# Reading a nanobody interface on a CO dehydrogenase flavoprotein domain

A tyrosine on one of the target's helices sits in the middle of this site, with nanobody side chains gathered around its ring and hydroxyl. The target is a bacterial CO dehydrogenase flavoprotein C-terminal domain-containing protein, possibly just one domain of it. All structures and binding effects here are computed, and none has been measured.

Target sequence: MNANSCYVKFPQPASRYPYVGCGVALSSSGGNCSDIRVGFSGVGEWAFRDAGIENALKGQALNASSIAAAAEKAAEGKAVLSDHFVSEEYRRAMSKVFAKRAITKVS

Starting nanobody: QVQLQESGGGLVQAGGSLRLSCAASGSLVSDNVMGWYRQAPGKQRELVAAIYEGGITLYANSVKGRFTISRDNAANTVYLQMNSLKPEDTAVYYCNVRDLHTSEPLPTYWGQGTQVTVSS

In silico complex, binder last:
């Protein structure tokens, strides 16, 4: 049984808040995900847990393919912030990138 | 240190086309987002298009269907093909690179800008 966590962020200059912050806590056994928690900050008006990613990986083998597929679900169904520098579409794309990075790092 | 050099701006009639280029030199790591922003007089600088090295592209709604962003990863160069140009596209266009490789704060790099003027 292995348990790891990390936090990765896409920082916003001159702000304490990131454009995308992604925290992951993952437990694994025998190369499979036993439990996973994924949280985002800076993406929506409020921080949120990403049940879509969590459900996609819980009980699954941990490899590049399963992690990539799960990360593609980042922020699905959530309201996402937008501004002139980093749009909603940009935040959604970077949420996928940073979720994949964070999950890979703790796997 | 990364340096960005834009080219391809100019004066063009409405309905015409221009292609902008921006070459990055220096110590740019491969995991980055390249993009184009524009600033018209009296307005805030705004996102036009961005491209992640893995191929994901993003466009402002005002340019979708008219502009195409692309990149040559081997040359660290980003392009903006601008078709069906309108006077409203008149602005200084800035190249931007965001380095996503991180154990440190992510640096953001800006070019000096290239003027695009679309006459009616």
């Amino acid at each position: 049984m292995n348990a790891n966590s990390c936090y990765v962020k896409f920082p916003q200059p001159a702000s304490r808040y990131p454009y995308v912050g992604c925290g992951v806590a993952l437990s694994s056994s025998g190369g499979n995900c036993s439990d996973i928690r994924v949280g985002f900050s800076g993406v929506g008006e409020w921080a949120f847990r990403d049940a879509g990613i969590e459900n996609a990986l819980k009980g699954q083998a941990l490899n590049a393919s399963s992690i990539a597929a799960a990360a593609e679900k980042a922020a699905e169904g959530k309201a996402v912030l937008s501004d002139h520098f980093v749009s909603e579409e940009y935040r959604r794309a970077m949420s996928k990138v940073f979720a994949k990075r964070a999950i890979t790092k703790v796997s | 240190q990364v340096q960005l050099q834009e080219s391809g701006g100019g004066l063009v009639q409405a309905g015409g086309s221009l292609r902008l280029s921006c070459a990055a030199s220096g110590s740019l790591v491969s995991d980055n987002v390249m993009g184009w922003y524009r600033q018209a007089p009296g307005k805030q600088r705004e996102l036009v298009a961005a491209i992640y090295e893995g191929g994901i592209t993003l466009y402002a709604n005002s340019v979708k269907g008219r502009f195409t962003i692309s990149r040559d990863n081997a040359a660290n160069t980003v392009y903006l093909q601008m078709n069906s140009l309108k006077p409203e596209d008149t602005a200084v266009y800035y190249c931007n690179v965001r380095d996503l490789h991180t154990s440190e704060p992510l640096p953001t790099y800006w070019g000096q800008g290239t003027q695009v003027t679309v006459s009616s």

Numbering runs sequentially along each chain and follows no antibody scheme. The central tyrosine is target Y90, whose helical neighbors include A93, M94, V97, F98 and R101. Nearby are a strand running from Y7 to F10 and a loop carrying H84 and F85. Every swap is on the nanobody, and each design is built from the best design so far and compared with it.

## The helix face and its rim

The first design combines L58F in CDR2 with R98M in CDR3. L58 rests against target E89, Y90 and A93, while R98 lies on target F10 and hydrogen bonds to Y90. Predicted affinity falls, and no reliable pose emerges. Methionine cannot reproduce arginine's hydrogen bond, and phenylalanine may crowd the helix, but either swap could be responsible.

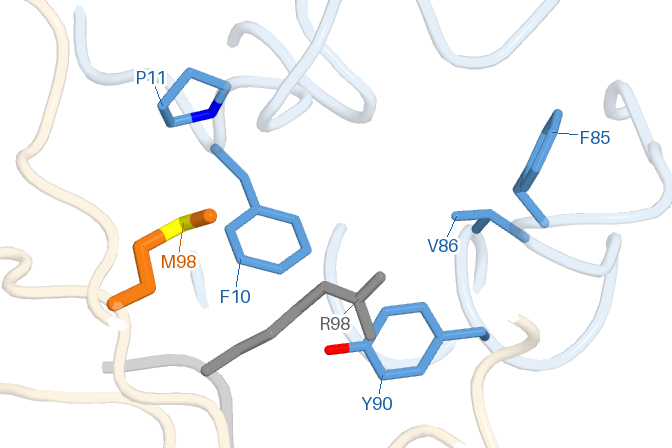
R98M near target F10, F85 and Y90, with the old side chain gray, the new one orange and target residues blue. In every panel, a dashed line is a polar contact in that particular model; a bond that most other predictions lack is treated as absent in the text.

Next comes S103L, at a CDR3 serine with no consistent target contact. This design scores below the start. Its placement on the target is uncertain, so there are no contacts to explain why.

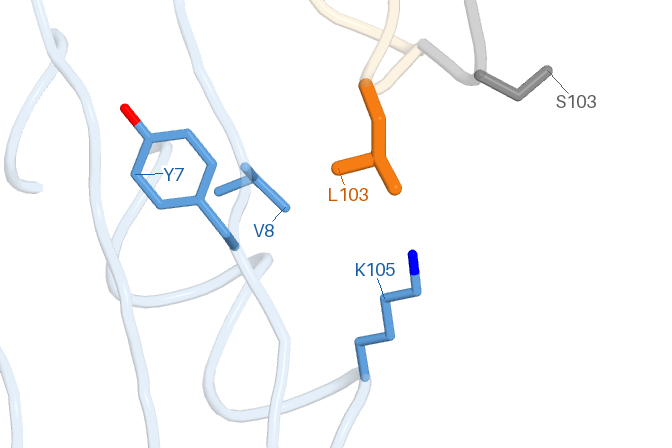
S103L laid onto the earlier pose, near target Y7, V8 and K105.

V33L enlarges a CDR1 valine that touches target Y90 and M94. The result is a predicted loss, again without a dependable pose. Leucine is just as hydrophobic but reaches farther, so its shape may suit this spot less well.

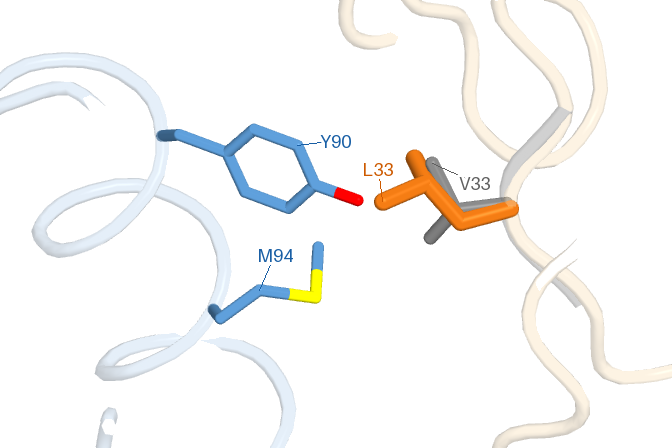
V33L laid onto the earlier pose, beside target Y90 and M94.

D31I and L58G arrive together, replacing a CDR1 aspartate that forms a salt bridge with target R101 and the leucine over target E89, Y90 and A93. The design is expected to be a weaker binder and has no settled pose. Isoleucine carries no charge and glycine has no side chain to bury, so both are plausible causes.

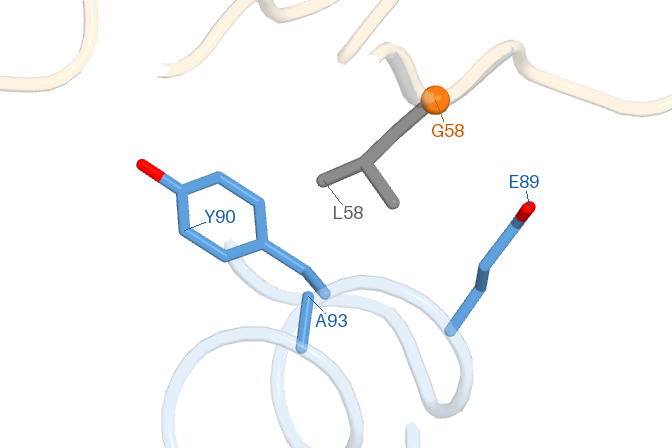
L58G laid onto the earlier pose, near target E89, Y90 and A93.

D31Y changes only that aspartate, the partner of target R101. Predicted affinity drops, and the complex cannot be modelled with confidence. Giving up a negative charge near the arginine is a likely cost, though the ring's bulk could matter too. The starting nanobody remains the best design so far.

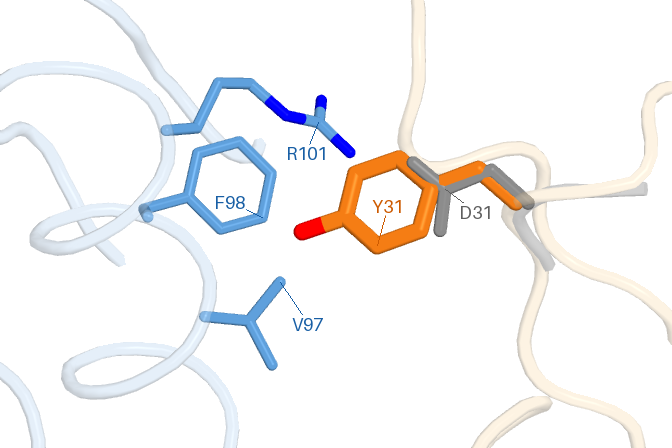
D31Y laid onto the earlier pose, near target V97, F98 and R101.

## CDR2 and the CDR3 loop

Y52F in CDR2 is paired with E104D in CDR3. Y52 sits on target M94 and V97, while E104 has no steady partner. Predicted affinity rises, and both swaps carry forward. F52 adds target A93 to its contacts, and D104 lies against target K9 in a salt bridge.

Elsewhere, nanobody H101 gains a backbone hydrogen bond to target R101 and S103 meets target V8, while V33 loses target M94 and L100 leaves target F10 and F98. A ring without a hydroxyl may suit the nonpolar patch, and the shorter acid may reposition CDR3, but the credit cannot be divided.

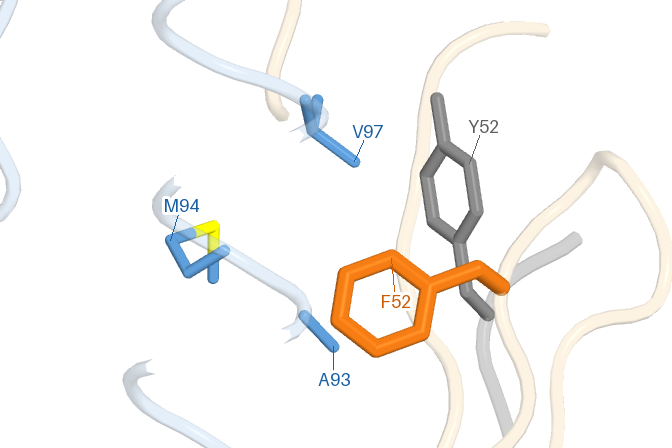
Y52F beside target A93, M94 and V97.

I56R puts arginine at a CDR2 position where isoleucine makes no lasting contact. The predicted gain is large, making this the best design so far. R56 forms a salt bridge with target E72, which probably outweighs both the nearby positive charge of target K96 and the loss of nanobody Y37's hydrogen bond to the target F85 backbone. A long, charged side chain can reach partners at the rim that a short hydrophobic one cannot use.

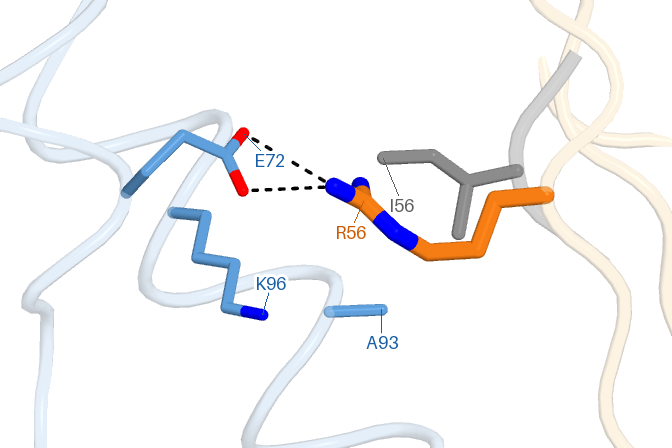
I56R with target E72, A93 and K96.

T102A trims a CDR3 threonine that only grazes target R101. Predicted affinity is essentially unchanged, and the swap is not kept. Alanine makes the same marginal contact, suggesting that the threonine side chain contributes little.

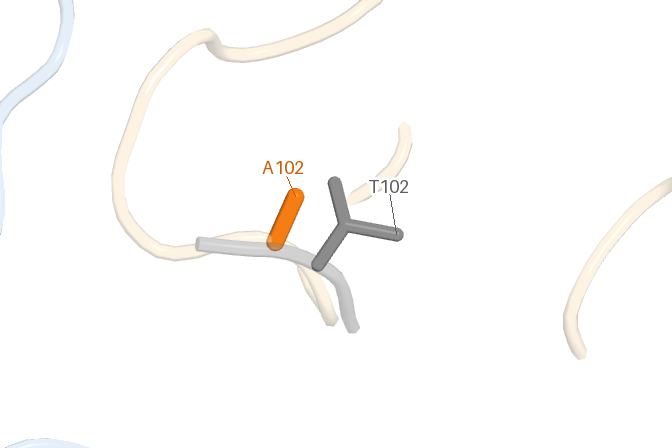
T102A, with no target residue close enough to be drawn.

Y59F removes the hydroxyl from a CDR2 tyrosine at the fringe of target E89. It scores about level with the best design so far, so tyrosine stays. F59 makes a backbone hydrogen bond to E89, and nanobody Y37 regains its bond to the target F85 backbone. Evidently, extra hydrogen bonds in a model need not improve the prediction.

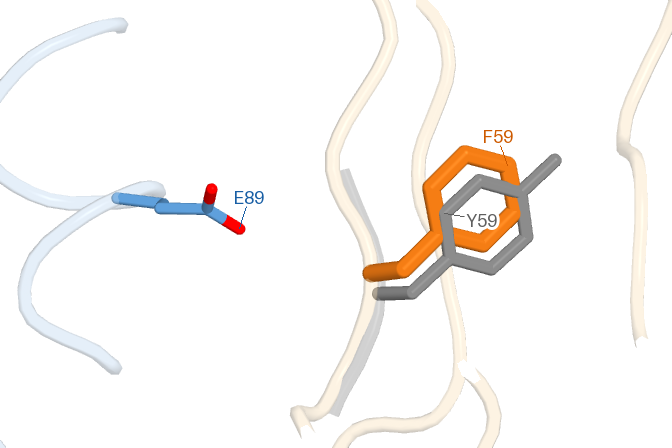
Y59F next to target E89.

S103L now returns, in a nanobody carrying F52, R56 and D104, where the serine just brushes target R101. This design is expected to be a stronger binder, and the leucine is kept. L103 nestles against target V8, F98 and R101, plausibly burying nonpolar surface between strand and helix. The same swap gave a predicted loss in the starting nanobody, so its value depends on context. Perhaps the intervening swaps position CDR3 so that leucine can reach this patch.

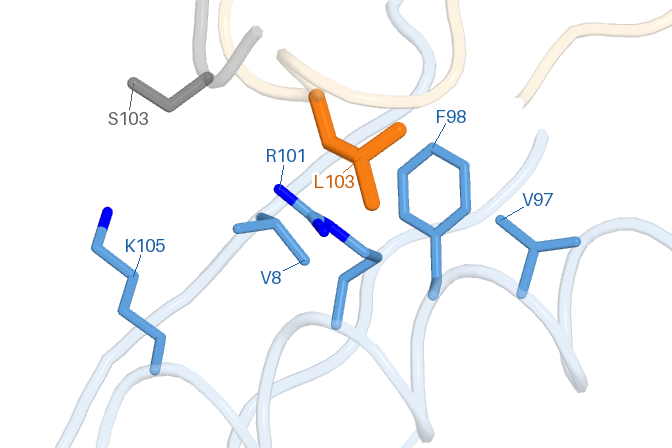
S103L among target V8, V97, F98, R101 and K105.

## Around target Y90 and M94

V33D introduces an acid where valine now makes only light contact with target Y90. Predicted affinity falls sharply, and no trustworthy pose remains. Aspartate probably pays heavily for losing water beside Y90 and M94, which offer no countercharge. Even a lightly touching residue can have strict requirements.

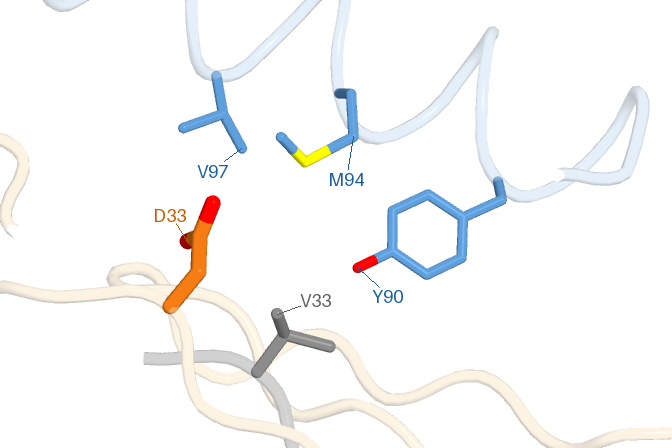
V33D near target Y90, M94 and V97.

R56Y and L58Y place tyrosines in CDR2, replacing the arginine that pairs with target E72 near K96 and the leucine on target E89 and Y90. The design scores far below the best design so far, with its binding position unresolved. Losing the salt bridge would fit the earlier predicted benefit of R56, but the larger ring at 58 may also contribute.

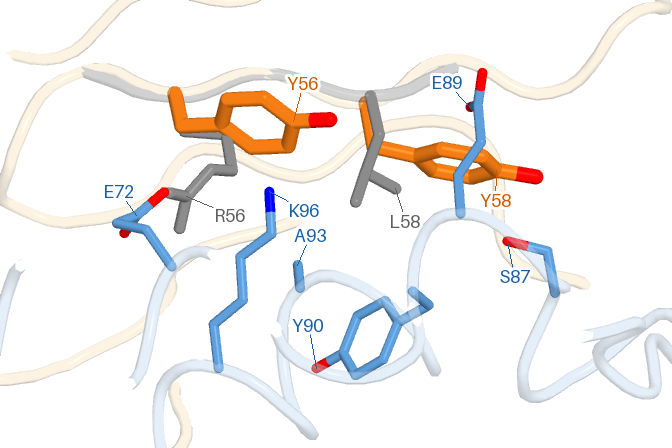
L58Y and R56Y laid onto the earlier pose, near target E72, E89, Y90 and K96.

Y59R offers a positive charge where tyrosine skims target E89. There is no appreciable change in predicted affinity, and the swap is left behind. Arginine also only skims E89 and forms no salt bridge, so this side chain is probably poorly placed to engage the target.

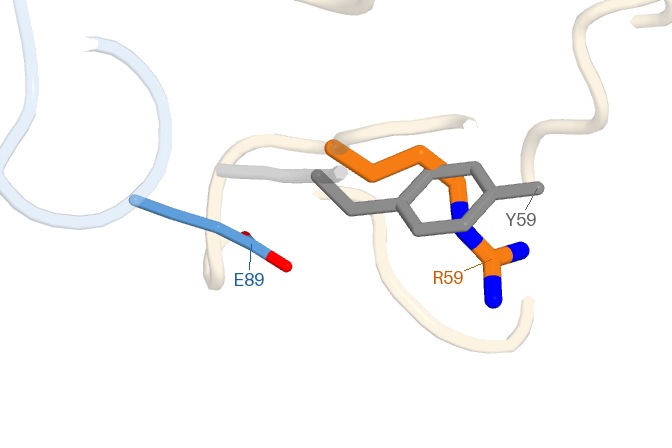
Y59R next to target E89.

V33I comes with L103R. The valine is in slight contact with target Y90, and the leucine lies on target V8, F98 and R101. Together they give a large predicted loss. I33 reaches target Y90 and M94, while R103 trades leucine's packing for a hydrogen bond to the target Y7 backbone and sits near the positive charge of target K105.

Nanobody F52 and L106 lose target M94 and L100 loses target V97, although Y37 recovers its bond to target F85 and D104 gains packing against target K9. Repulsion and lost nonpolar contact at 103 are a reasonable explanation, but I33 may share the cost.

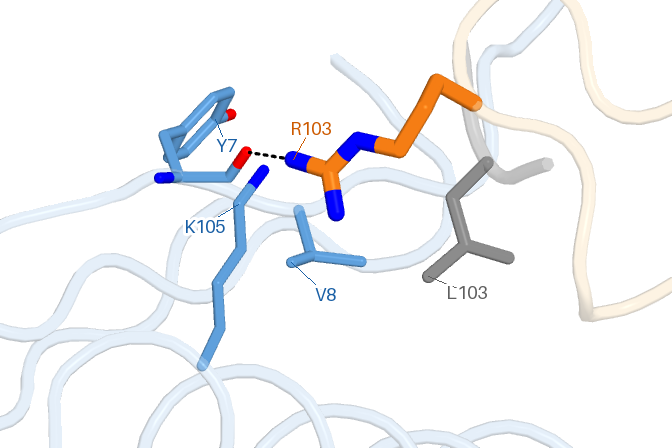
L103R near target Y7, V8 and K105, with the old binder laid onto the new pose.

L100Q makes a CDR3 leucine polar where it covers target M94 and V97. This design is expected to be a much weaker binder, and it finds no convincing pose. Glutamine is of broadly similar size, but these nonpolar side chains probably leave its amide without good hydrogen bond partners.

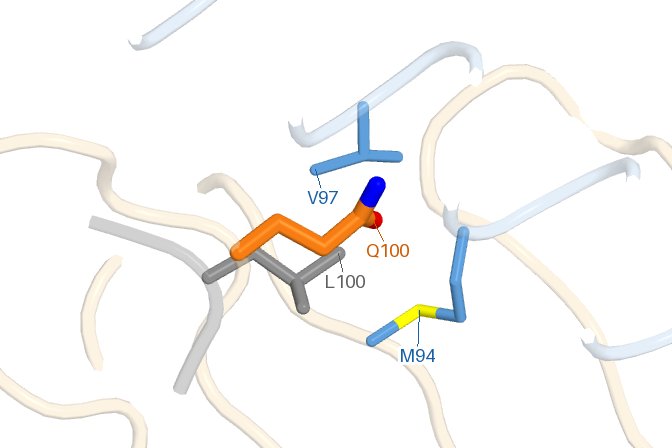
L100Q laid onto the earlier pose, beside target M94 and V97.

F52W enlarges the ring resting on target A93, M94 and V97. Predicted affinity goes down, so phenylalanine stays. Tryptophan keeps A93 and M94 and reaches target Y90, but loses V97. The bigger ring seems to sit differently on the helix without fitting it better.

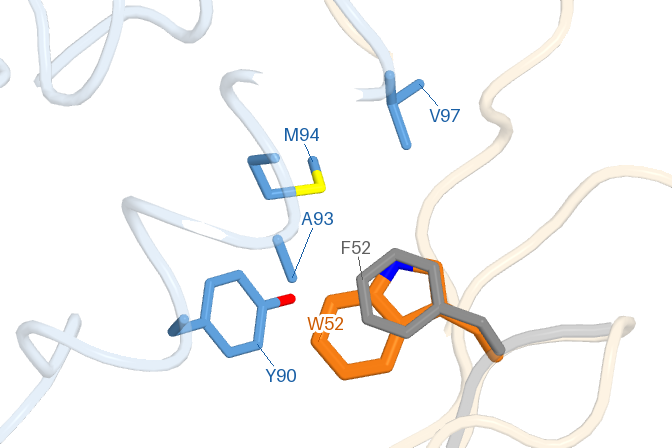
F52W among target Y90, A93, M94 and V97.

## The R101 side, the strand and the central tyrosine

D31E lengthens the CDR1 acid, which by now has only a glancing contact with target R101. The design scores above the best design so far and takes its place. E31 also only glances off R101, so its own contacts do not explain the predicted gain. Nanobody F52 and R98 gain packing against target Y90, and L100 gains packing against target R101 while leaving M94. Keeping the charge while letting the interface settle differently may be what helps.

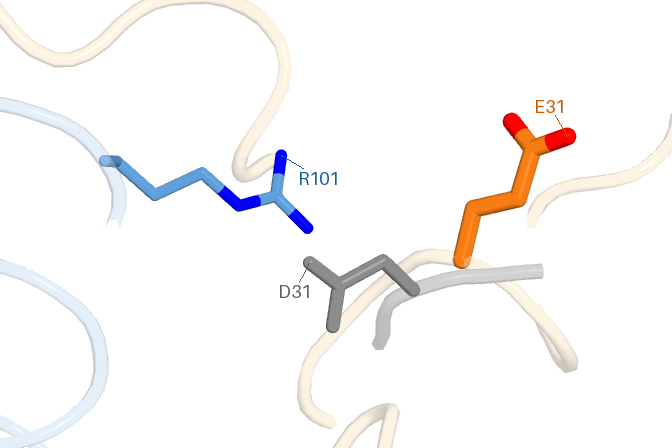
D31E near target R101.

P105Q and L106F change adjacent CDR3 residues. The proline rests on target K9 and P11, while the leucine shares a backbone hydrogen bond with K9 and contacts target F10, M94 and F98. Predicted affinity falls steeply. Q105 hardly reaches K9 and P11, and F106 retains only F98. Nanobody L103 also loses target F98 and its own backbone bond to K9, although V33 gains contact with target Y90. The loop appears to peel away from the strand, whether through losing proline's rigidity, adding phenylalanine's bulk, or both.

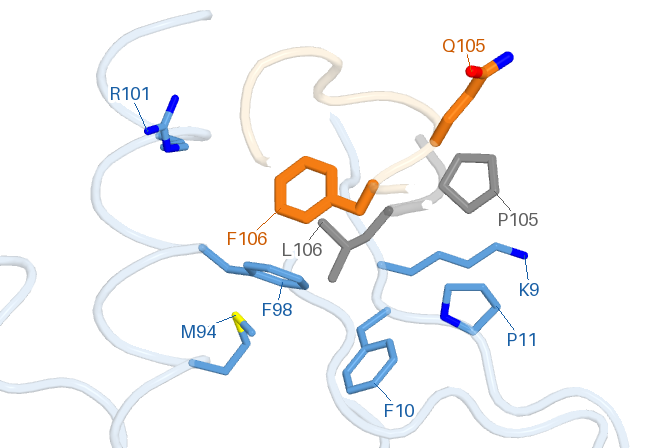
L106F and P105Q near target K9, F10, P11, M94 and F98.

V33L is tried again, this time with L58I. The valine lightly touches target Y90 and M94, and the leucine lies on target E89 and Y90. The pair is a predicted loss and is not kept. L33 presses against Y90, and I58 keeps both of leucine's partners.

Nanobody E31 gains a salt bridge to target R101, Y37 hydrogen bonds to target Y90, and L100 regains target M94. Meanwhile, F52 loses target Y90, L100 loses its packing against target R101, and P105 loses target K9. This mixed exchange gives no clear cause, though the outcome agrees with the earlier result for V33L alone.

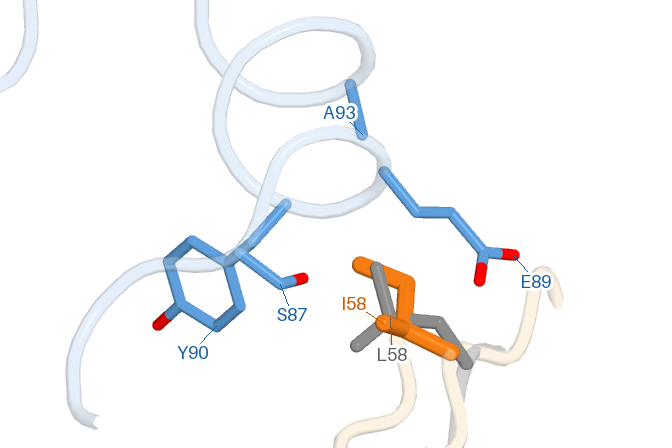
L58I beside target S87, E89, Y90 and A93.

## The whole interface

The best design overall carries D31E, Y52F, I56R, S103L and E104D. It is expected to be a much stronger binder than the start, and its interface is modelled with confidence.

Final nanobody: QVQLQESGGGLVQAGGSLRLSCAASGSLVSENVMGWYRQAPGKQRELVAAIFEGGRTLYANSVKGRFTISRDNAANTVYLQMNSLKPEDTAVYYCNVRDLHTLDPLPTYWGQGTQVTVSS

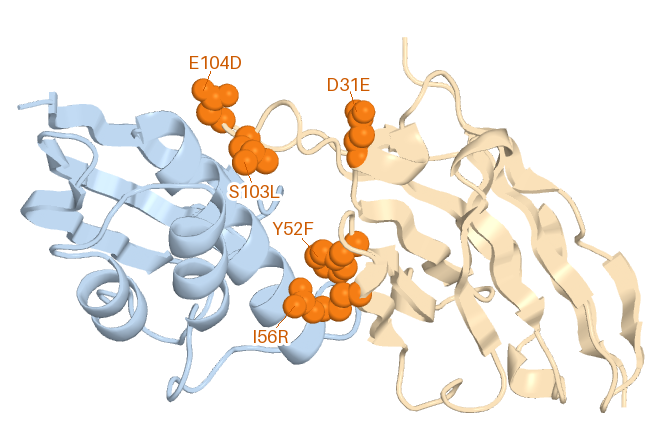
The final complex, with the target pale blue, the nanobody pale orange and the side chains that differ from the start as orange spheres.

The predictions favor close, mostly nonpolar cover over the target helix. Nanobody L47, A50, F52 and L58 surround target Y90, and R98 supplies a hydrogen bond to it. Phenylalanine is preferred to tryptophan at 52, and leucine to glutamine at 100. Valine remains the choice at 33, where both aspartate and leucine bring predicted losses. Every replacement of L58 or R98 comes with a second swap, so the case for keeping those two is less direct.

Along the target strand, the models favor nanobody L103, P105 and L106, with the leucines covering target F98 and making backbone hydrogen bonds to K9. The benefit of L103 appears only after other swaps are in place. At the target's H84 and F85 loop, framework residues Y37, E46, L47 and W110 provide contacts that no swap tests.

At the rim, the predictions favor arginine at 56 facing target E72 and an acid, preferably glutamate, at 31 near target R101. D104 is carried along, though its separate value is unknown and its salt bridge is not a steady feature of the final model. Positions 59 and 102 tolerate the swaps tried. The changes to avoid, by these predictions, are polar groups on the nonpolar helix face, extra bulk where side chains already fit, and probably a positive charge beside target K105.